A tryptophan on a strand, with glutamates and an arginine nearby, marks the binding site on this cupin domain-containing protein from the Asgard group. A 93-residue minibinder meets the site with two helices. Both the structures and the effect of each substitution on binding come from computation, not measurement.

Target sequence: MFEKRIEDLPEMDFRGIREDVASKVFGCTLVPTMASGIKITLTRVEPQGEFSTHKDQYHHVLYFLSGHGVGWLDSDEYEVKAGRAVRIPAGTLHGYRNNSSETMTLLTINIPADEI

Starting binder, the first lead: GYSAKQVKAVLKIALYLERRLRRLADRPGIKGADKKQIKKFKKQLREFMAILYDFLEAQEEEDENEDEYEITDEQMEEILRVFKAIMEFLAQQ

Backbone model:
């Protein structure tokens, strides 16, 4: 059931994600996994938090909304900043780290590998 | 060959060393030559992690190709040699 809802960040239900490879990384589902397999999550990374190097069997799109840090795709590194979008093909090693004193926030979109 | 348990242990060490290198790179006043060395070490670790993650995924899927993803003694020796080099580099910082 997709119900109408207006809420601010303090009211959202953030929970720790992937604690096997992530520290101080929290997620809140905005759109639960659709029949197509697409899922949309709002992710927060507290200061010094990190999503360590890993890979997934689905495509990722990351859109950084606020904060600063460092991200990587295989051997390529990039600066995390507001407005930066990152396309991560399925099977690509990736991660990111909040190396600042402020919370990092990003939108994450999971796309099934067989969609494109 | 190596077991999934042994490979998981090696992967945990690689992740730990990569985290140490990332935090060192963020330190104020770190030398440019050291930053370059850190970048090279992180690249090597990520190449190793690709191999390690592929091995572990093949084991979990009951893949008919899991023998083709074996990790050789030569590969493991190279991984451990680089781990030692990174640990020595970190100890000098």
């Amino acid at each position: 059931m997709f119900e109408k809802r207006i809420e601010d960040l303090p009211e959202m239900d953030f929970r720790g994600i992937r604690e096997d490879v992530a520290s101080k990384v929290f997620g809140c589902t905005l759109v639960p996994t659709m029949a197509s397999g697409i899922k949309i999550t709002l992710t927060r990374v507290e200061p010094q938090g990190e999503f360590s190097t890993h890979k997934d069997q689905y495509h990722h799109v990351l859109y950084f909304l606020s904060g600063h840090g460092v991200g990587w795709l295989d051997s390529d590194e990039y600066e995390v900043k507001a407005g930066r979008a990152v396309r991560i093909p399925a099977g690509t090693l990736h991660g990111y780290r909040n190396n600042s004193s402020e919370t990092m926030t990003l939108l994450t979109i999971n796309i099934p590998a067989d969609e494109i | 060959g190596y077991s999934a348990k042994q490979v998981k242990a090696v992967l945990k060490i690689a992740l730990y060393l990569e985290r140490r290198l990332r935090r060192l790179a963020d330190r104020p006043g770190i030398k440019g030559a050291d930053k370059k060395q850190i970048k090279k070490f992180k690249k090597q670790l990520r190449e190793f992690m690709a191999i390690l993650y592929d091995f572990l995924e093949a084991q979990e899927e009951e893949d008919e190709n899991e023998d083709e993803y074996e990790i050789t003694d030569e590969q493991m020796e190279e991984i451990l040699r680089v781990f030692k080099a990174i640990m020595e580099f970190l100890a000098q910082q």

## Trial 1: Y53R

Binder Tyr53, on helix 2, hydrogen-bonds to the backbone of target Thr53 and lies against His54, Lys55 and Leu93. With arginine there, computed binding drops sharply, and no reliable pose emerges. The loop probably needs the ring's broad surface, and may repel a positive charge near Lys55.

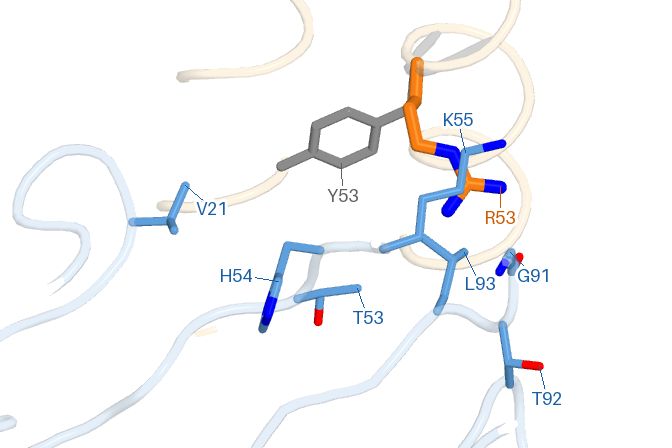
Y53R overlaid on the earlier pose near target Thr53, His54, Lys55 and Leu93, with the old side chain gray, the new one orange and target residues blue. Dashes in these pictures mark polar contacts in a single prediction; the description keeps to bonds found in a majority of the models.

## Trial 2: R23E

On helix 1, binder Arg23 sits near the like charge of target Arg97. Reversing its charge leaves predicted affinity about level, and the lead stands. Glu23 only grazes Arg97, apparently too distant to pair usefully.

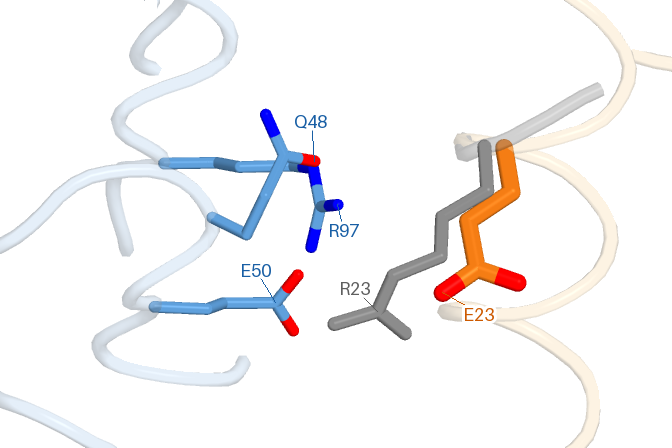
R23E with target Glu50 and Arg97.

## Trial 3: E18H

Binder Glu18, on helix 1, hydrogen-bonds to target Thr53. The histidine variant ranks far worse, and its placement is uncertain. A shorter, stiffer side chain may be unable to make that bond.

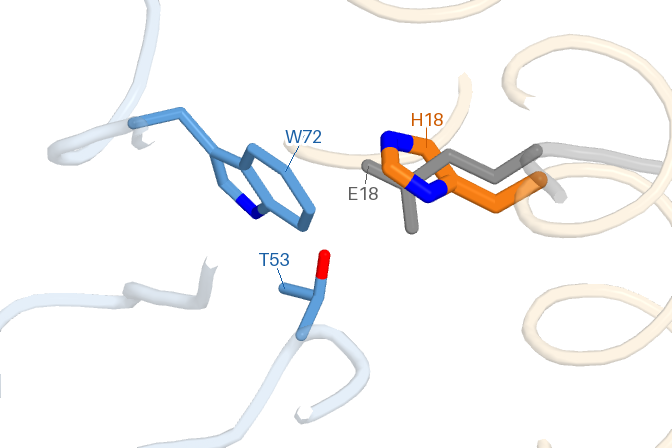
E18H with target Thr53 and Trp72.

## Trial 4: E18L+Y53N

These substitutions replace the binder residues that hydrogen-bond to target Thr53. Together they are expected to reduce affinity greatly, and the complex cannot be modelled with confidence. Leucine has no polar tip and asparagine lacks tyrosine's ring, but their effects cannot be separated.

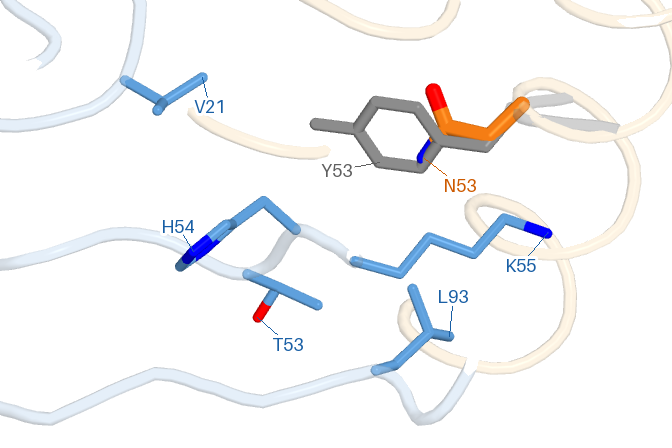
Y53N overlaid on the earlier pose near target Thr53, His54, Lys55 and Leu93.

## Trial 5: R22N

Binder Arg22, on helix 1, forms a salt bridge with target Glu50 and rests against Trp72 and Arg97. Asparagine comes out ahead in the prediction and becomes the current lead. It hydrogen-bonds to Glu50, although binder Glu18 now lies near that same acid. A compact, neutral group plausibly suits a spot between opposite target charges.

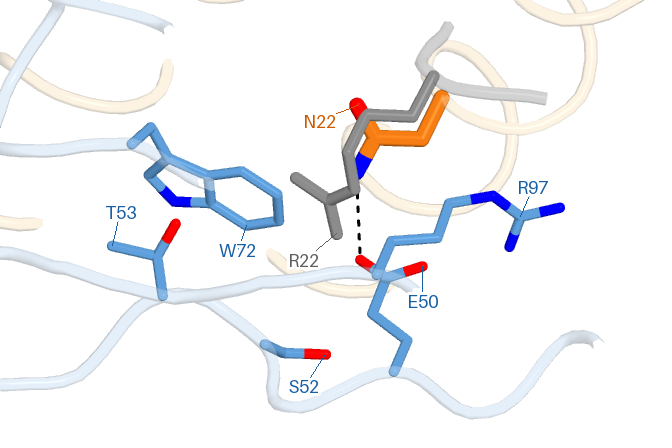
R22N with target Glu50, Trp72 and Arg97.

## Trial 6: L15F

Binder Leu15, on helix 1, leans on target Thr53. Phenylalanine ranks worse. The ring contacts target Val21 and Ser52 instead, and binder Arg19 gains hydrogen bonds to those residues. These additions seem not to repay the lost fit against Thr53.

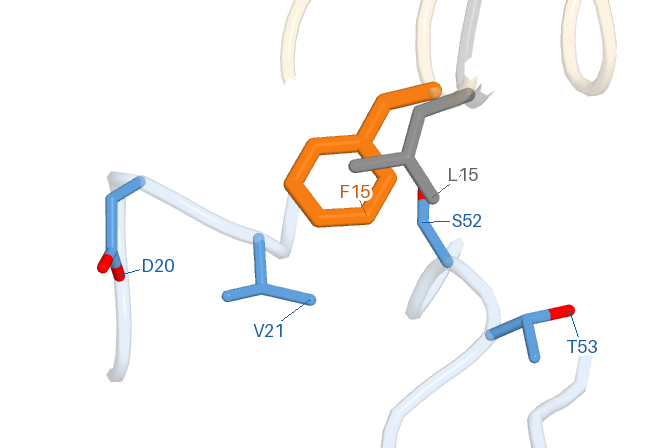
L15F with target Val21, Ser52 and Thr53.

## Trial 7: E57H

In the current lead, Glu57 on helix 2 pairs with target Lys55 and hydrogen-bonds to Gln57. Computed binding goes up with histidine, which is carried forward. His57 merely rests against Lys55, but binder Asn22 gains a hydrogen bond to target Arg97, so the benefit may arise elsewhere in the interface.

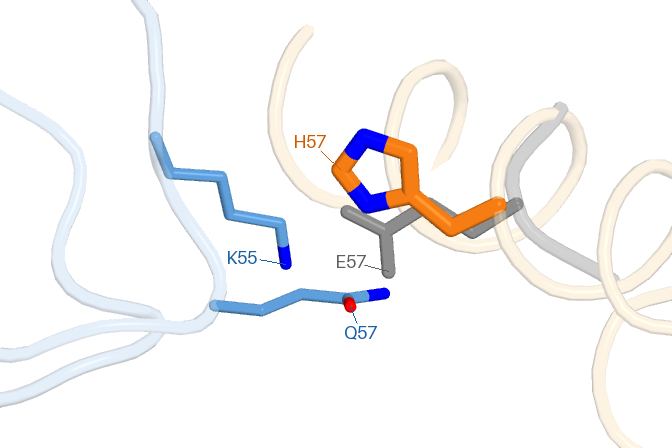
E57H with target Lys55 and Gln57.

## Trial 8: N22Q

Binder Asn22 now hydrogen-bonds to target Glu50 and Arg97. Lengthening it to glutamine is expected to hurt considerably. Gln22 touches Trp72 and Arg97 without either hydrogen bond. As with the original arginine, the longer side chain appears to fit this space less well.

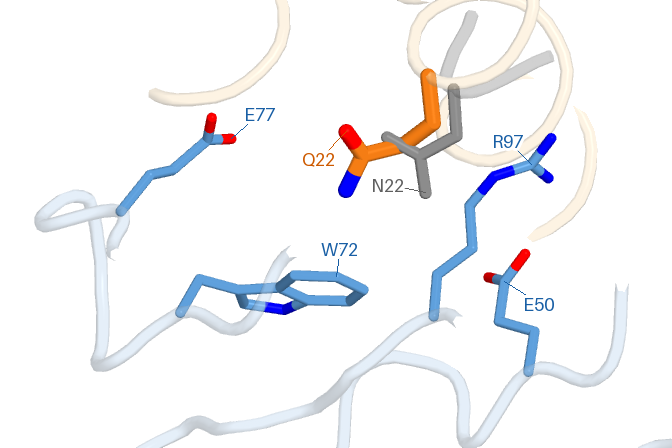
N22Q with target Glu50, Trp72 and Arg97.

## Trial 9: A9K

Binder Ala9, on helix 1, has no lasting contact with the target. The lysine variant ranks better and takes the lead. Lys9 also stays clear of the target, while binder His57 moves from target Lys55 to hydrogen-bond with Gln57. The contacts offer no direct explanation for the gain.

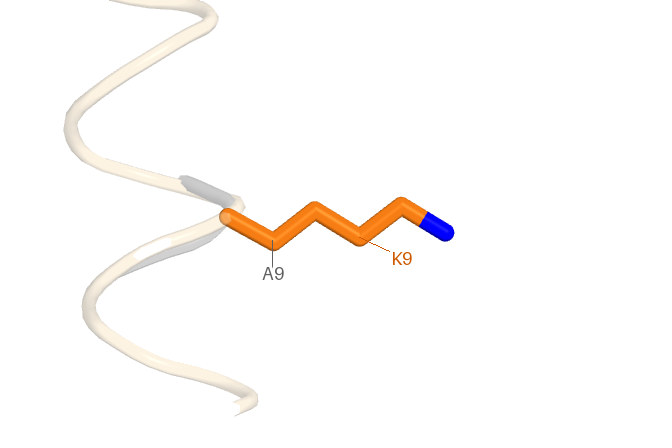
A9K, with no target residue close enough to draw.

## Trial 10: M49I

Binder Met49, on helix 2, packs against target Thr53. Isoleucine comes out behind in the prediction. It still touches Thr53, but binder Asn22 loses its hold on target Arg97. The branched side chain may shift how the helices sit.

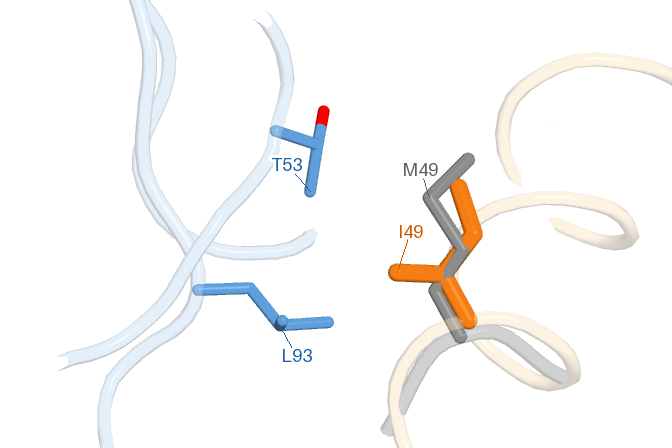
M49I with target Thr53 and Leu93.

## Trial 11: E18W

Binder Glu18 retains its hydrogen bond to target Thr53, despite lying near the like-charged Glu50. Tryptophan sends computed binding far down and leaves no dependable pose. Taken with the earlier replacements, this suggests that glutamate's reach and hydrogen bond outweigh any repulsion.

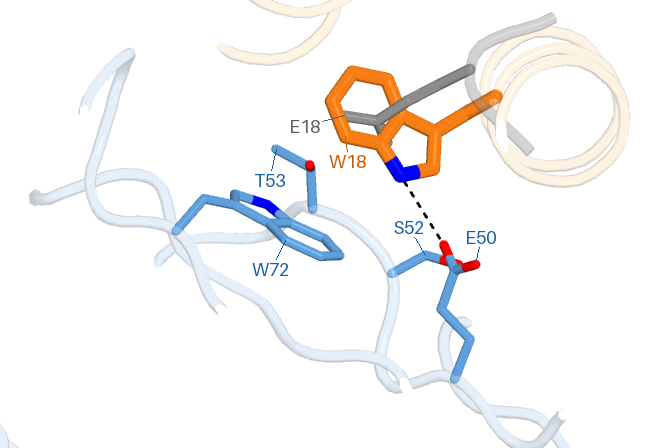
E18W with target Glu50, Thr53 and Trp72.

## Trial 12: E61Q

Binder Glu61, on helix 2, hydrogen-bonds to target Gln57. Glutamine ranks about the same and is not adopted. It keeps no persistent target contact, suggesting that this bond contributes little.

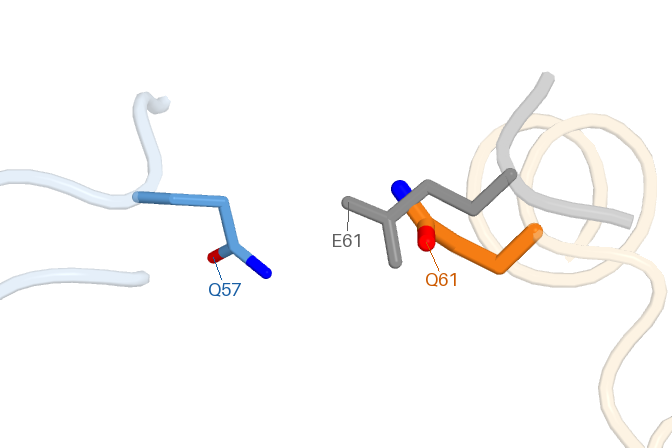
E61Q with target Gln57.

## Trial 13: D54E

Binder Asp54, on helix 2, forms a salt bridge with target Lys55. The longer glutamate is expected to reduce affinity markedly. The bridge survives, but hydrogen bonds from binder Asn22 to target Arg97 and from binder His57 to target Gln57 disappear. Accommodating the extra length probably nudges the binder out of position.

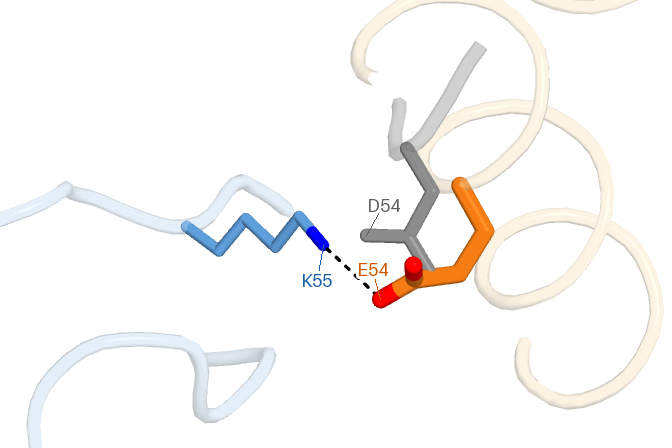
D54E with target Lys55.

## Trial 14: R19F

Binder Arg19, on helix 1, lies against target Glu50. With phenylalanine, computed binding goes down. The ring hardly reaches Glu50, and binder His57 loses its bond to target Gln57. A flexible, positive side chain likely makes a better neighbor for the acid.

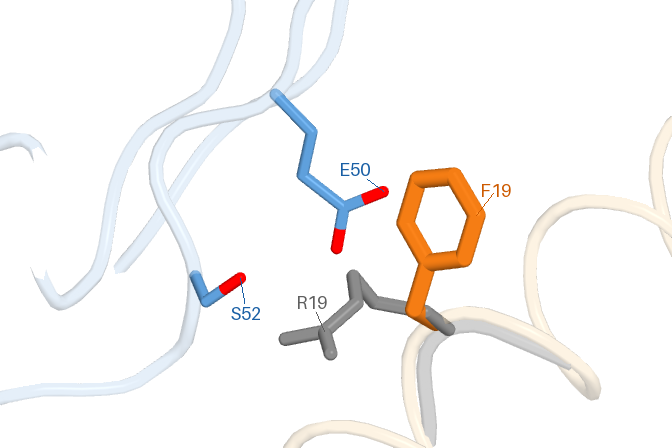
R19F with target Glu50 and Ser52.

## Trial 15: E61N

Asparagine replaces binder Glu61, the hydrogen-bond partner of target Gln57. Predicted affinity is essentially unchanged, so the current lead stays. Asn61 only brushes Gln57, and binder His57 shifts back to target Lys55. This edge of the interface again appears tolerant.

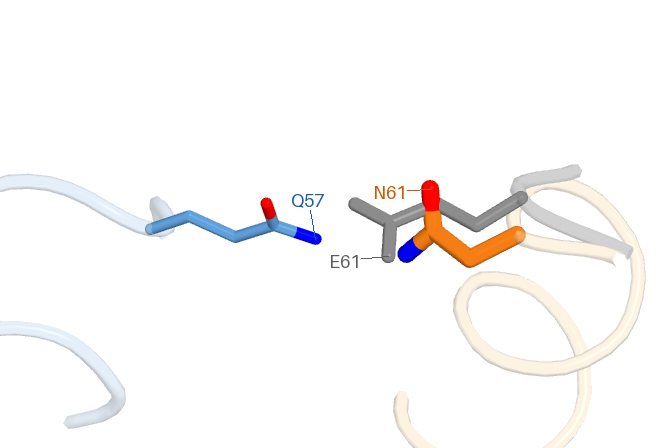
E61N with target Gln57.

## Trial 16: A25E+H57E

Binder Ala25, on helix 1, makes no regular target contact, while His57 touches and hydrogen-bonds to target Gln57. The pair of substitutions is expected to enhance affinity, and both are kept. Glu25 forms a salt bridge with target Arg97, though it also approaches Glu77, which gains binder Lys39 as a partner. The restored Glu57 engages both target Lys55 and Gln57. Better charge pairing is a plausible cause, but neither substitution is tested alone in this lead.

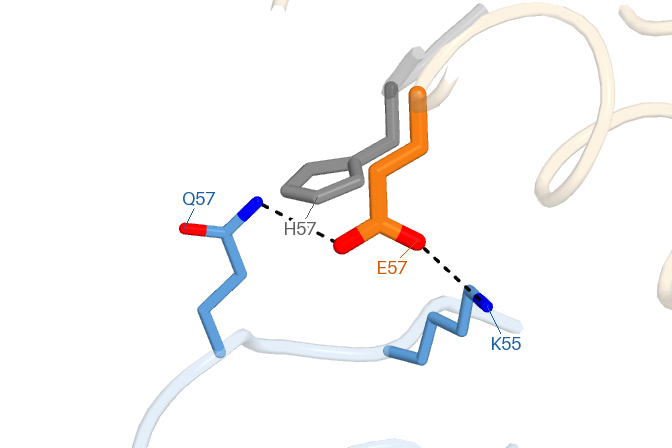
H57E with target Lys55 and Gln57.

## What the target favors

The best design overall comes from trial 16 and differs from the start by A9K+R22N+A25E. It ranks far better than the starting binder, and its interface is predicted with confidence.

Final binder: GYSAKQVKKVLKIALYLERRLNRLEDRPGIKGADKKQIKKFKKQLREFMAILYDFLEAQEEEDENEDEYEITDEQMEEILRVFKAIMEFLAQQ

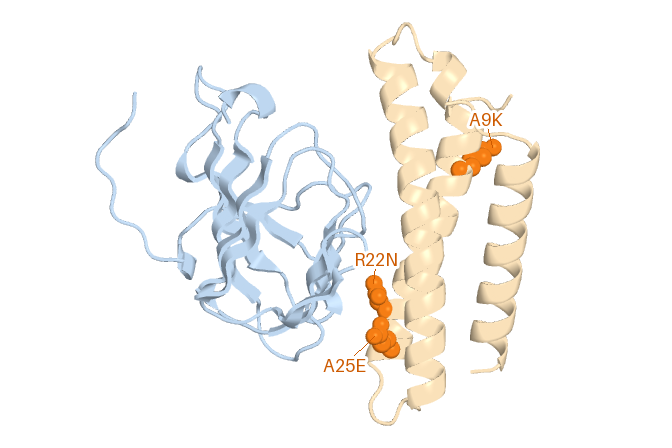
The final complex, with the target pale blue, the binder pale orange and side chains that differ from the start as orange spheres.

Around the target loop from Thr53 to Lys55, the predictions favor a hydrogen-bonding glutamate at binder position 18, tyrosine at 53 and the short acid aspartate at 54. Unbranched methionine at 49 and leucine at 15 supply the packing against Thr53.

On the target's strands, they favor a small amide at binder position 22, between Glu50 and Arg97, and arginine at 19. In the final model, binder acids at 25 and 26 pair with target Arg97. Binder Lys39, Lys42 and Arg46 meet target Glu77, with Arg46 also lying against Trp72, although these basic residues are never varied. Binder positions 23 and 61 appear permissive, and the preference at 57 may depend on the rest of the design.

The predictions argue against aromatic rings at binder positions 15, 18 and 19, branching at 49 and arginine at 53. They also disfavor lengthening the side chain at 22 or 54, even when its chemistry is preserved.